A nanobody against a DUF1476 domain-containing protein

The surface covered by this nanobody was mostly helical, with aromatic and aliphatic side chains lying among charged ones and a short loop at one edge. It belonged to a DUF1476 domain-containing protein from Rhizobiaceae, and the sequence used may be just one domain. All structures and effects on binding here were estimates from structure prediction, and none was measured.

Target: MADFRDRKKAMEDQYFQDAERTLKLKSRHDRLLAKWIAGLIGRDDVAGYADEITDARFKGGGDAGVLSKALADLQAAGHSISEQDVAAKMREFTVEAAEQL

Starting nanobody: QVQLVETGGGSVQAGDSLTLSCAASERTGRIAVMGWYRQVPGKEREPVAALYIDENTTNYADSVEGRFTISRDNAKNTMYLRMSSLKPEDTAVYYCAALRLGSGGSLSNYWGQGTQVTVSS

In silico complex, binder last:
């Protein structure tokens, strides 16, 4: 059982530790999604595309911004993929990201 | 590199309101979390409030929930902490903090210099 000093320190660090874990999850998700989409749209610069996906997260209000960009890029490349299908892939990648943390 | 500058500190009476501001020195699209911490001399710094930028969601310490409100002005790269119903126990140096997400998932922490808030009974 942790003593009071250990519990106090953990509480004082909580905001950034929780935020860092959440951001690592979101970043890994965005990289997985970008790799999948890059393969479908023929994008060679996968790392650069992953940065574009993450930028959409901060410009577009989180997952909604990512979904909107992903859908737009897939449709522009001629793929008949629904918003629901892209959202399903994003949920799959969220699970995969969490397993790898 | 991000510089954070706090303003708005001062001395007030119990029950008063005060608003702190935290301006970022330049626009960055990758600040993921901004927040406020406070420190009473001789004690460790404690979290007060956080704003998660991508989802526009907030967290508050139990001691300030219902009295403090964190918000952001995207156009000015400025975060605010509105403090209402101030108590002597809120007396502290208040620090603005930011967590930036860089390329490849790297994380960087930034801290302001602090602003004093003093609440007299």
């Amino acid at each position: 059982m942790a003593d009071f000093r250990d519990r106090k320190k953990a509480m004082e660090d909580q905001y950034f530790q929780d935020a860092e874990r959440t951001l690592k999850l979101k970043s890994r998700h965005d990289r997985l999604l970008a790799k999948w989409i890059a393969g479908l749209i023929g994008r060679d610069d996968v790392a650069g595309y992953a940065d574009e996906i993450t930028d959409a997260r901060f410009k577009g209000g989180g997952d909604a911004g990512v979904l909107s960009k992903a859908l737009a890029d897939l449709q522009a490349a001629g793929h008949s993929i629904s918003e629901q299908d892209v959202a399903a892939k994003m949920r799959e990648f969220t699970v995969e990201a969490a397993e790898q943390l | 590199q991000v510089q954070l500058v706090e303003t708005g500190g001062g001395s007030v009476q119990a029950g008063d309101s005060l608003t702190l501001s935290c301006a970022a020195s330049e626009r960055t699209g990758r600040i993921a979390v901004m927040g406020w911490y406070r420190q009473v001399p001789g004690k460790e710094r404690e979290p007060v409030a956080a704003l998660y930028i991508d989802e526009n969601t907030t967290n508050y310490a139990d001691s300030v929930e219902g009295r403090f409100t964190i918000s952001r002005d995207n156009a000015k790269n400025t975060m605010y902490l509105r403090m209402s119903s101030l108590k002597p126990e809120d007396t502290a140096v208040y620090y603005c903090a930011a967590l930036r997400l860089g390329s490849g998932g790297s994380l960087s922490n930034y801290w302001g210099q602090g602003t004093q808030v003093t609440v007299s009974s």

Numbering runs sequentially along each chain and follows no antibody scheme. Changed residues are always the binder's, and the residues they touch are the target's.

1. The first mutant changed arginine 30 to leucine in CDR1, with glycine 104 to leucine and glycine 105 to serine in CDR3. Arg30 had formed salt bridges with the target's Asp51 and Asp55 and lain against Thr54 and Phe58, while both glycines grazed Ser27 and Arg31. Predicted binding was far weaker than for the starting design. No reliable complex emerged. Losing the salt bridges was a plausible cause, though the glycine changes may have contributed.

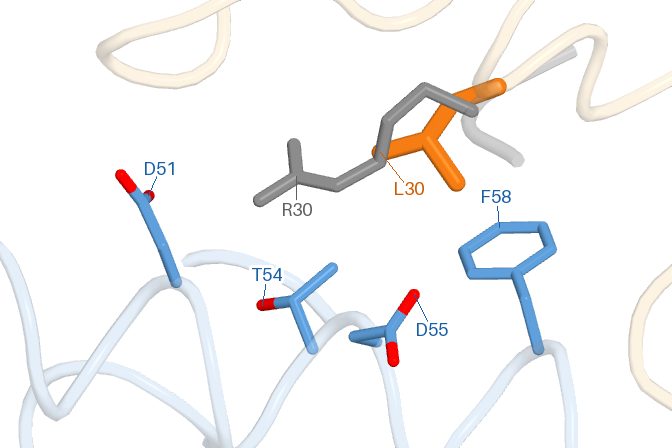
Arginine 30 to leucine beside the target's Asp51, Thr54, Asp55 and Phe58, with the old side chain gray, the new one orange and target residues blue. Only one of the repeated predictions is pictured each time, with dashes for its possible hydrogen bonds; the text counts only contacts that most of the models share.

2. Tyrosine 52 to isoleucine in CDR2 came with asparagine 109 to valine in CDR3. The tyrosine had rested on the target's Ala19, and the asparagine had brushed Phe16 and Glu20. For this pair, computed binding held steady, and neither change was kept. The new side chains made no lasting contact, suggesting that the old ones had contributed little in this pose.

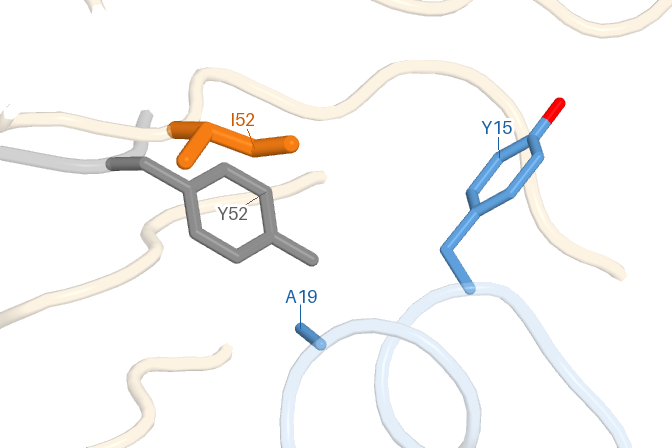
Tyrosine 52 to isoleucine near the target's Tyr15 and Ala19.

3. Leucine 107 to asparagine altered a CDR3 residue nestled against the target's Glu20, Leu23 and Lys24. The complex was expected to form far less readily. The mutant had no dependable pose, probably because a polar amide poorly replaced leucine against Leu23 and the aliphatic stems of its neighbors.

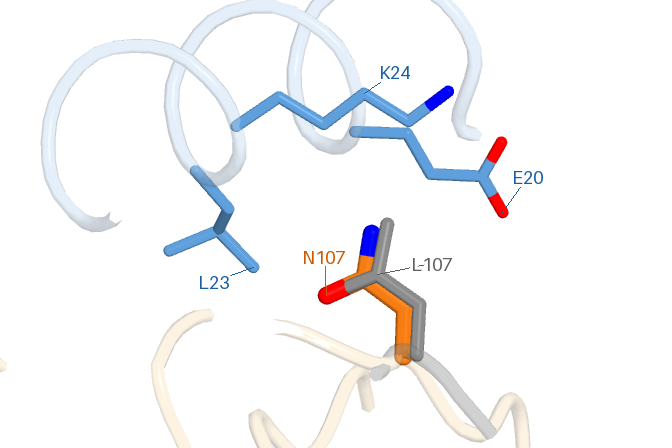
Leucine 107 to asparagine with the target's Glu20, Leu23 and Lys24.

4. Alanine 97 to glutamate and leucine 101 to aspartate were made together in CDR3. Ala97 had touched the target's Phe16, and Leu101 its Ser27 and Phe58. Following these changes, modelled binding was severely impaired, and the binder could not be placed with confidence. Either carboxylate might have been costly to bury against a phenylalanine.

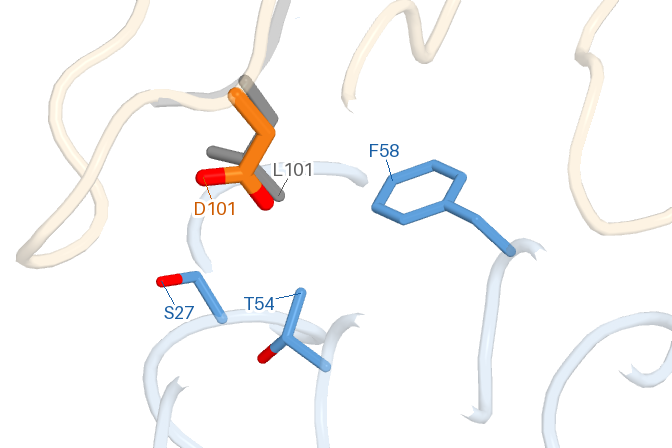
Leucine 101 to aspartate with the target's Ser27, Thr54 and Phe58.

5. This mutant combined glycine 29 to serine in CDR1, aspartate 54 to leucine in CDR2 and glycine 105 to tryptophan. The glycines had only skimmed the target. Asp54 had paired with its Lys26, leaned on Arg57 and Phe58, and made a backbone hydrogen bond to Gly62. Predicted binding strength seemed level with the starting design, which remained the best so far. Leu54 kept only the packing, Trp105 lay on Ser27 and Arg31, and Ser29 found no regular partner. New packing may have offset the lost polar bonds.

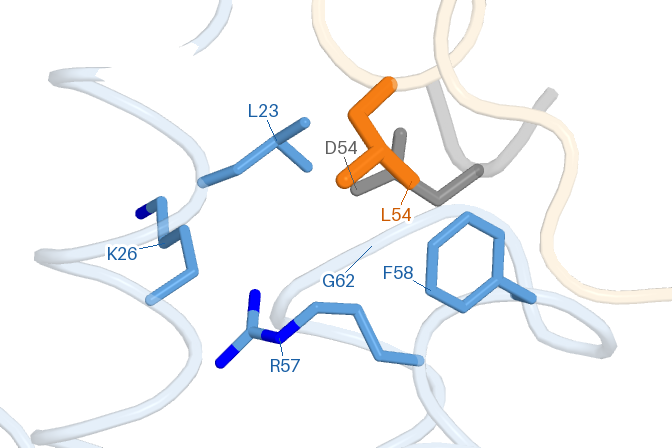
Aspartate 54 to leucine among the target's Leu23, Lys26, Arg57, Phe58 and Gly62.

6. Glycine 29 to serine was next joined by leucine 101 to isoleucine and glycine 105 to serine. Leu101 had spanned the target's Ser27 and Phe58, with the glycines lightly touching nearby. For this combination, predicted binding was lower. Ser29 hydrogen-bonded to Asp55 and Ser105 to Ser27 and Arg31, but Ile101 retained only Phe58. Exposed hydrogen bonds compete with water, and perhaps could not repay a poorer fit at 101.

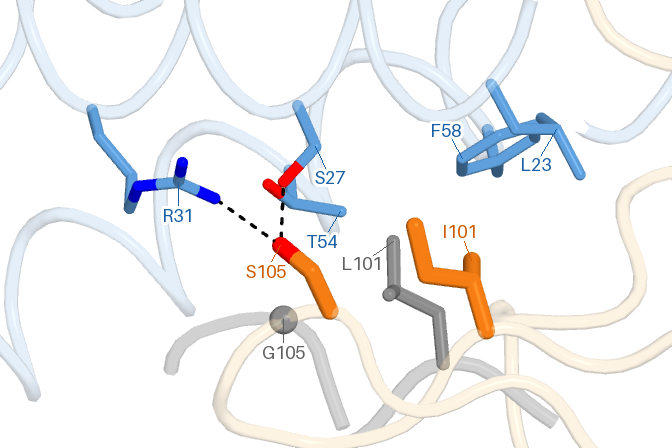
Leucine 101 to isoleucine and glycine 105 to serine near the target's Leu23, Ser27, Arg31, Thr54 and Phe58.

7. Aspartate 54 to proline, made alone, replaced the residue that met the target's Lys26, Arg57, Phe58 and Gly62. The complex was predicted to form more readily, and this became the best design so far. Pro54 sat against Phe58, and the salt bridges from binder positions 54 and 55 to Lys26 disappeared. Proline probably offered the aromatic ring a compact nonpolar surface while stiffening CDR2.

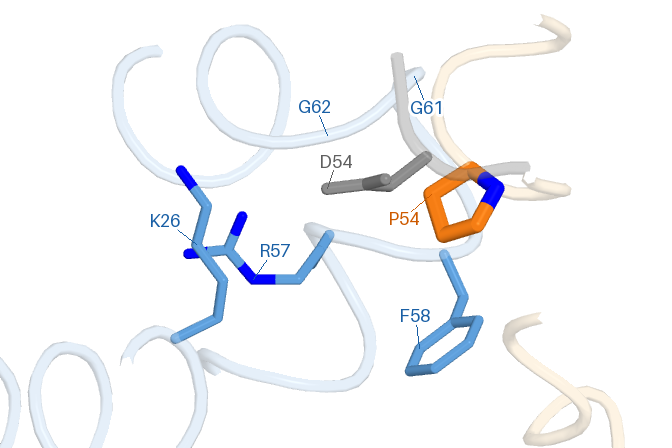
Aspartate 54 to proline with the target's Lys26, Arg57, Phe58, Gly61 and Gly62.

8. The Pro54 design received tyrosine 52 to isoleucine, leucine 101 to valine and glycine 104 to phenylalanine. Tyr52 had grazed the target's Tyr15 and Ala19, Leu101 had covered Ser27 and Phe58, and the Gly104 backbone had bonded to Arg31. Afterwards, computed binding was greatly impaired. Phe104 kept that bond and reached Ala47, and Ile52 hardly touched, but Val101 lost Ser27 and the binder's Leu99 left Ala19. Looser CDR3 packing was a possible cause.

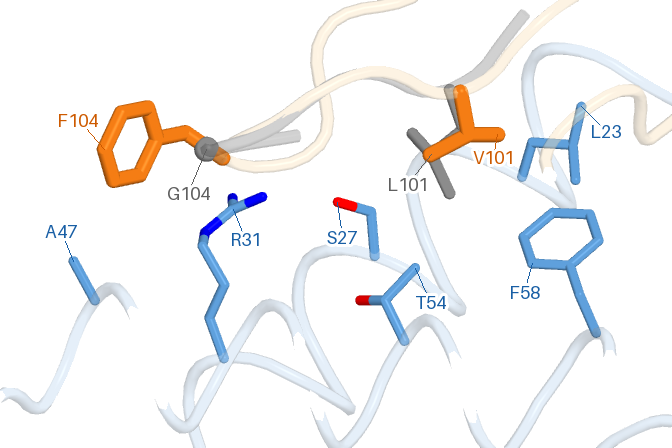
Leucine 101 to valine and glycine 104 to phenylalanine near the target's Leu23, Ser27, Arg31, Ala47, Thr54 and Phe58.

9. Tyrosine 52 to arginine accompanied leucine 101 to glycine and asparagine 109 to glycine. Besides the light contacts of Tyr52 and the packing of Leu101, Asn109 had by now supplied a hydrogen bond to the target's Glu20. Predicted binding strength was far below the best design so far. No convincing pose remained. Stripping two side chains from CDR3 probably removed support and loosened the loop, though the arginine could not be cleared of blame.

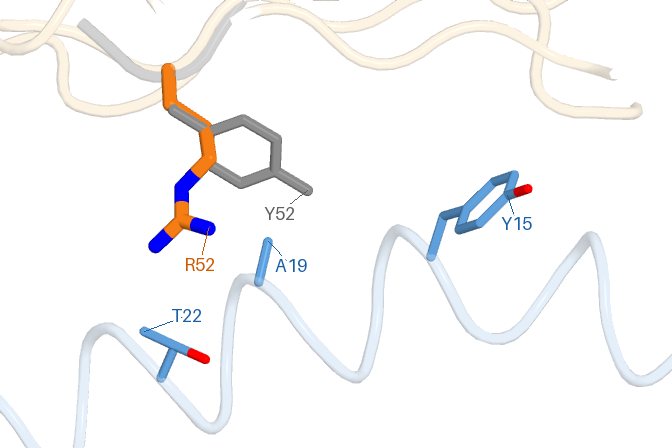
Tyrosine 52 to arginine, laid onto the earlier design's pose, near the target's Tyr15, Ala19 and Thr22.

10. Threonine 57 to alanine in CDR2 came with leucine 99 to phenylalanine and serine 103 to histidine in CDR3. Thr57 had no consistent partner, Leu99 had touched the target's Phe16, Ala19, Glu20 and Leu23, and Ser103 had hydrogen-bonded to Asp51. For this trio, modelled binding was higher, and all three were carried forward. The pose shifted: the Ala57 backbone bonded to Tyr15, Phe99 lay on Ala19 and Glu20, and His103 on Asp51. The binder's Pro47 and Ala50 also met Phe16. Better seating around Tyr15 and Phe16 may have explained the gain, which no single change could claim.

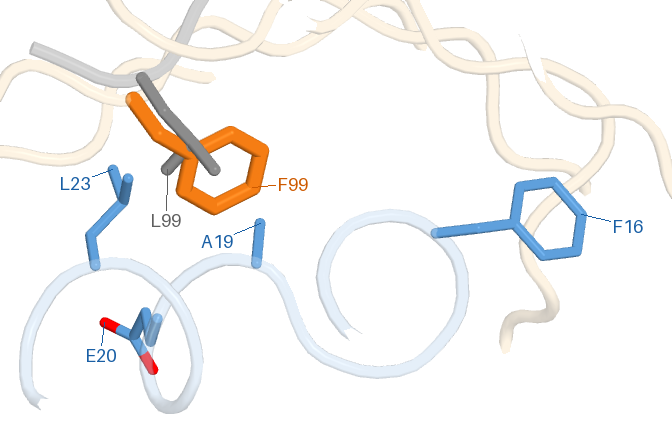
Leucine 99 to phenylalanine with the target's Phe16, Ala19, Glu20 and Leu23.

11. Arginine 30 to valine replaced a side chain that held the target's Asp55 by a salt bridge, bonded to the Asp51 backbone and lay along Thr54 and Phe58. The complex was expected to form less readily. Valine kept only Phe58. As with leucine earlier, a short hydrocarbon apparently could not replace arginine's reach and charge at this acidic patch.

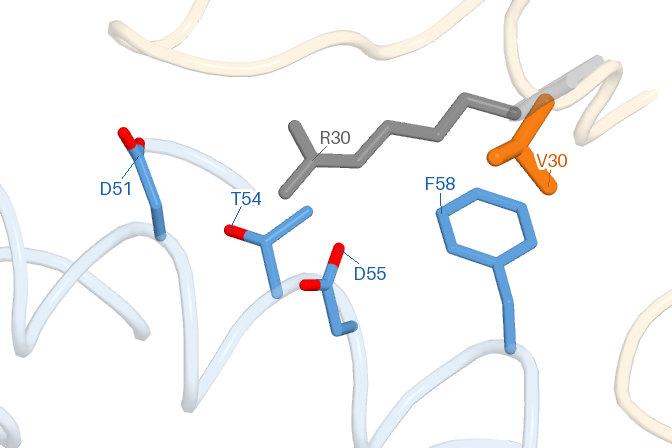
Arginine 30 to valine with the target's Asp51, Thr54, Asp55 and Phe58.

12. Glycine 104 to arginine altered a residue whose backbone now bonded to the target's Asp51. Following the change, predicted binding was essentially unchanged, and glycine stayed. The bond persisted and the arginine side chain found no partner, which presumably explained the indifference.

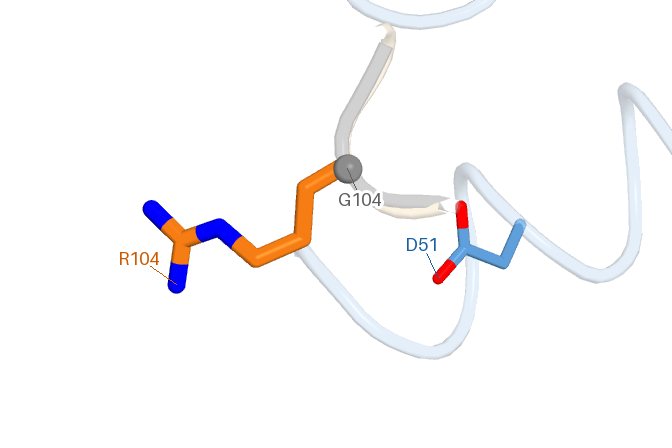
Glycine 104 to arginine beside the target's Asp51.

13. Proline 54 to alanine removed a ring that rested on the target's Arg57 and Phe58. Computed binding strength seemed lower than for the best design so far. Alanine touched Gly61 instead, again suggesting that proline's shape or rigidity had mattered.

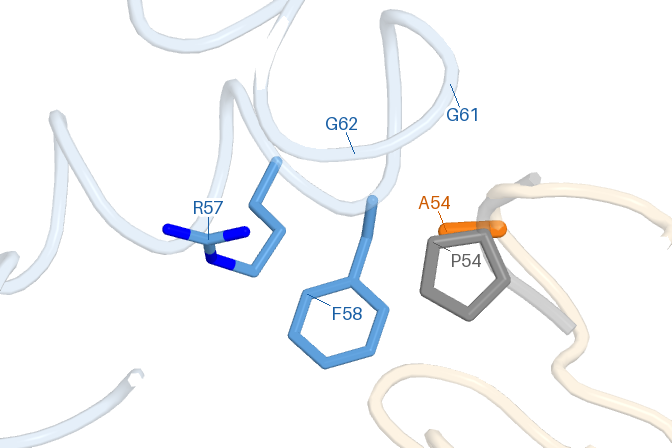
Proline 54 to alanine near the target's Arg57, Phe58, Gly61 and Gly62.

14. Leucine 107 to alanine shortened the side chain lying on the target's Leu23 and Lys24. For this mutant, predicted binding was lower. Alanine scarcely reached Lys24 and lost Leu23. Taken with the asparagine result, this implied a need for both bulk and nonpolar character.

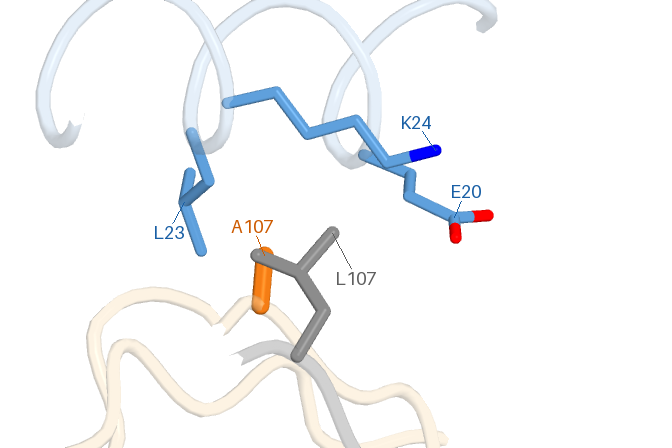
Leucine 107 to alanine with the target's Glu20, Leu23 and Lys24.

15. Alanine 32 to serine in CDR1 was combined with proline 54 to arginine and asparagine 59 to threonine in CDR2. Ala32 had touched the target's Leu23 and Phe58, and Pro54 its Arg57 and Phe58. Asn59 had lain on Tyr15 and Phe16 while bonding to Asp13. The complex was predicted to form less readily. In a shifted pose, Ser32 lost Phe58, Thr59 lost Asp13, and Arg54 met Phe58 and Gly61. The binder's Arg30 also let go of Asp51 and Thr54, so the cost may have come from disturbing the fit around Phe58.

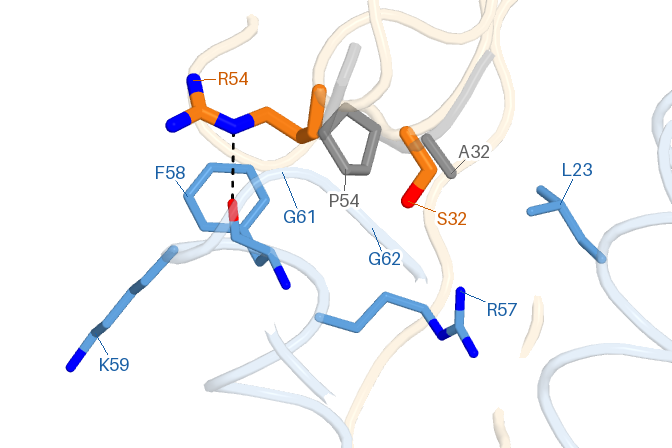
Proline 54 to arginine and alanine 32 to serine near the target's Leu23, Arg57, Phe58, Lys59, Gly61 and Gly62.

16. Glycine 29 to proline altered a CDR1 position with no persistent target contact. Following it, modelled binding was about the same, and it was not retained. Proline also stayed clear of the target, and the loop seemed to tolerate it.

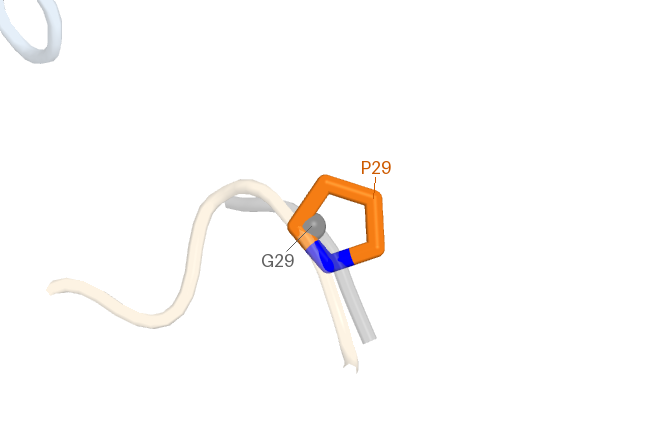
Glycine 29 to proline, with no target residue close enough to draw.

17. Glycine 105 to aspartate came with asparagine 109 to arginine. Gly105 had brushed the target's Ser27 and Arg31, and Asn109 had bonded to Glu20. Predicted binding strength fell below the best design so far. Yet Asp105 formed salt bridges with Arg28 and Arg31, and Arg109 formed one with Glu20. Several CDR2 contacts vanished, including those of the binder's Ala50 and Ala57 with Tyr15, so the new ion pairs may have compromised the fit elsewhere.

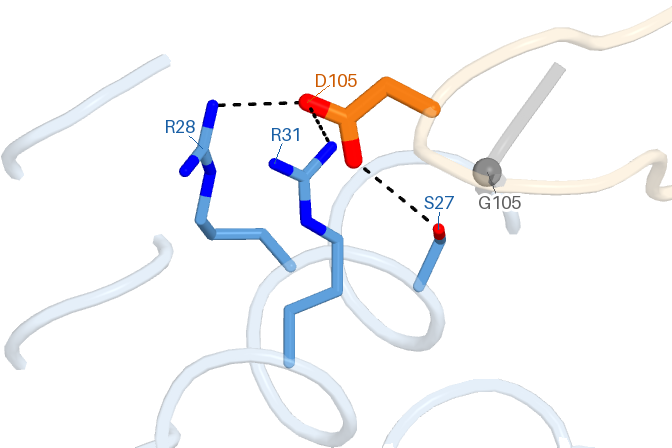
Glycine 105 to aspartate with the target's Ser27, Arg28 and Arg31.

18. Leucine 51 to glutamate and asparagine 59 to lysine were made together in CDR2. Leu51 had just reached the target's Tyr15, while Asn59 had bonded to Asp13 and rested on Tyr15 and Phe16. For this pair, predicted binding was higher, and both were kept. Glu51 remained peripheral, Lys59 kept the aromatic contacts without the hydrogen bond, and the binder's Leu101 regained Phe58. Lysine may have suited the rings and their acidic surroundings, but the contacts did not clearly explain the gain.

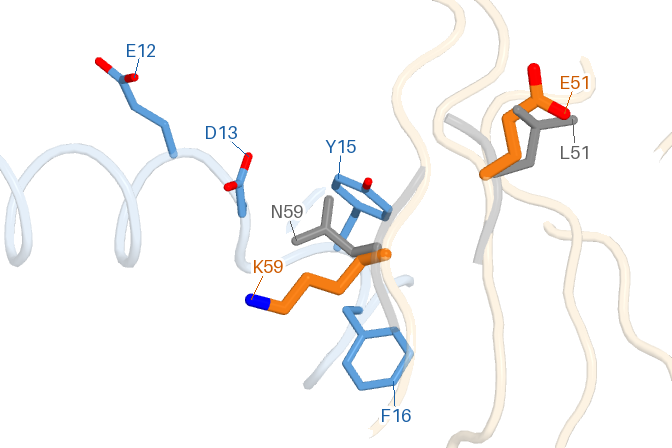
Asparagine 59 to lysine and leucine 51 to glutamate near the target's Glu12, Asp13, Tyr15 and Phe16.

That last mutant was the best overall, with a confidently modelled interface and far stronger predicted binding than the start. It carried Glu51, Pro54, Ala57, Lys59, Phe99 and His103.

Final nanobody: QVQLVETGGGSVQAGDSLTLSCAASERTGRIAVMGWYRQVPGKEREPVAAEYIPENATKYADSVEGRFTISRDNAKNTMYLRMSSLKPEDTAVYYCAAFRLGHGGSLSNYWGQGTQVTVSS

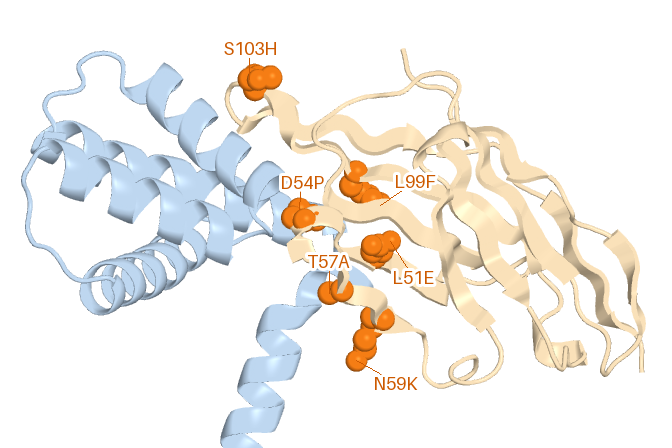
The final complex, with the target pale blue, the binder pale orange and side chains differing from the start as orange spheres.

The predictions favored a binder that covered the target's nonpolar patches and reached its acidic one. Single changes supported a long, positive arginine at 30 for the target's Asp51 and Asp55, a compact proline at 54 against Phe58, and a bulky, nonpolar leucine at 107 on Leu23 and Lys24. Leucine also looked preferable at 101, between Ser27 and Phe58, although it was never changed alone. The binder's Pro47, Ala50 and Lys59 covered the target's Tyr15–Phe16 pair, Phe99 lay on Ala19 and His103 on Asp51, but their individual worth was untested.

Binder positions 29 and 104 tolerated proline and arginine respectively, without benefit. The predictions argued against losing the charge at 30, shrinking 107 or making it polar, and, less certainly, placing acids against the target's phenylalanines. They also gave no reason to trade a close fit for extra hydrogen bonds or salt bridges at the rim.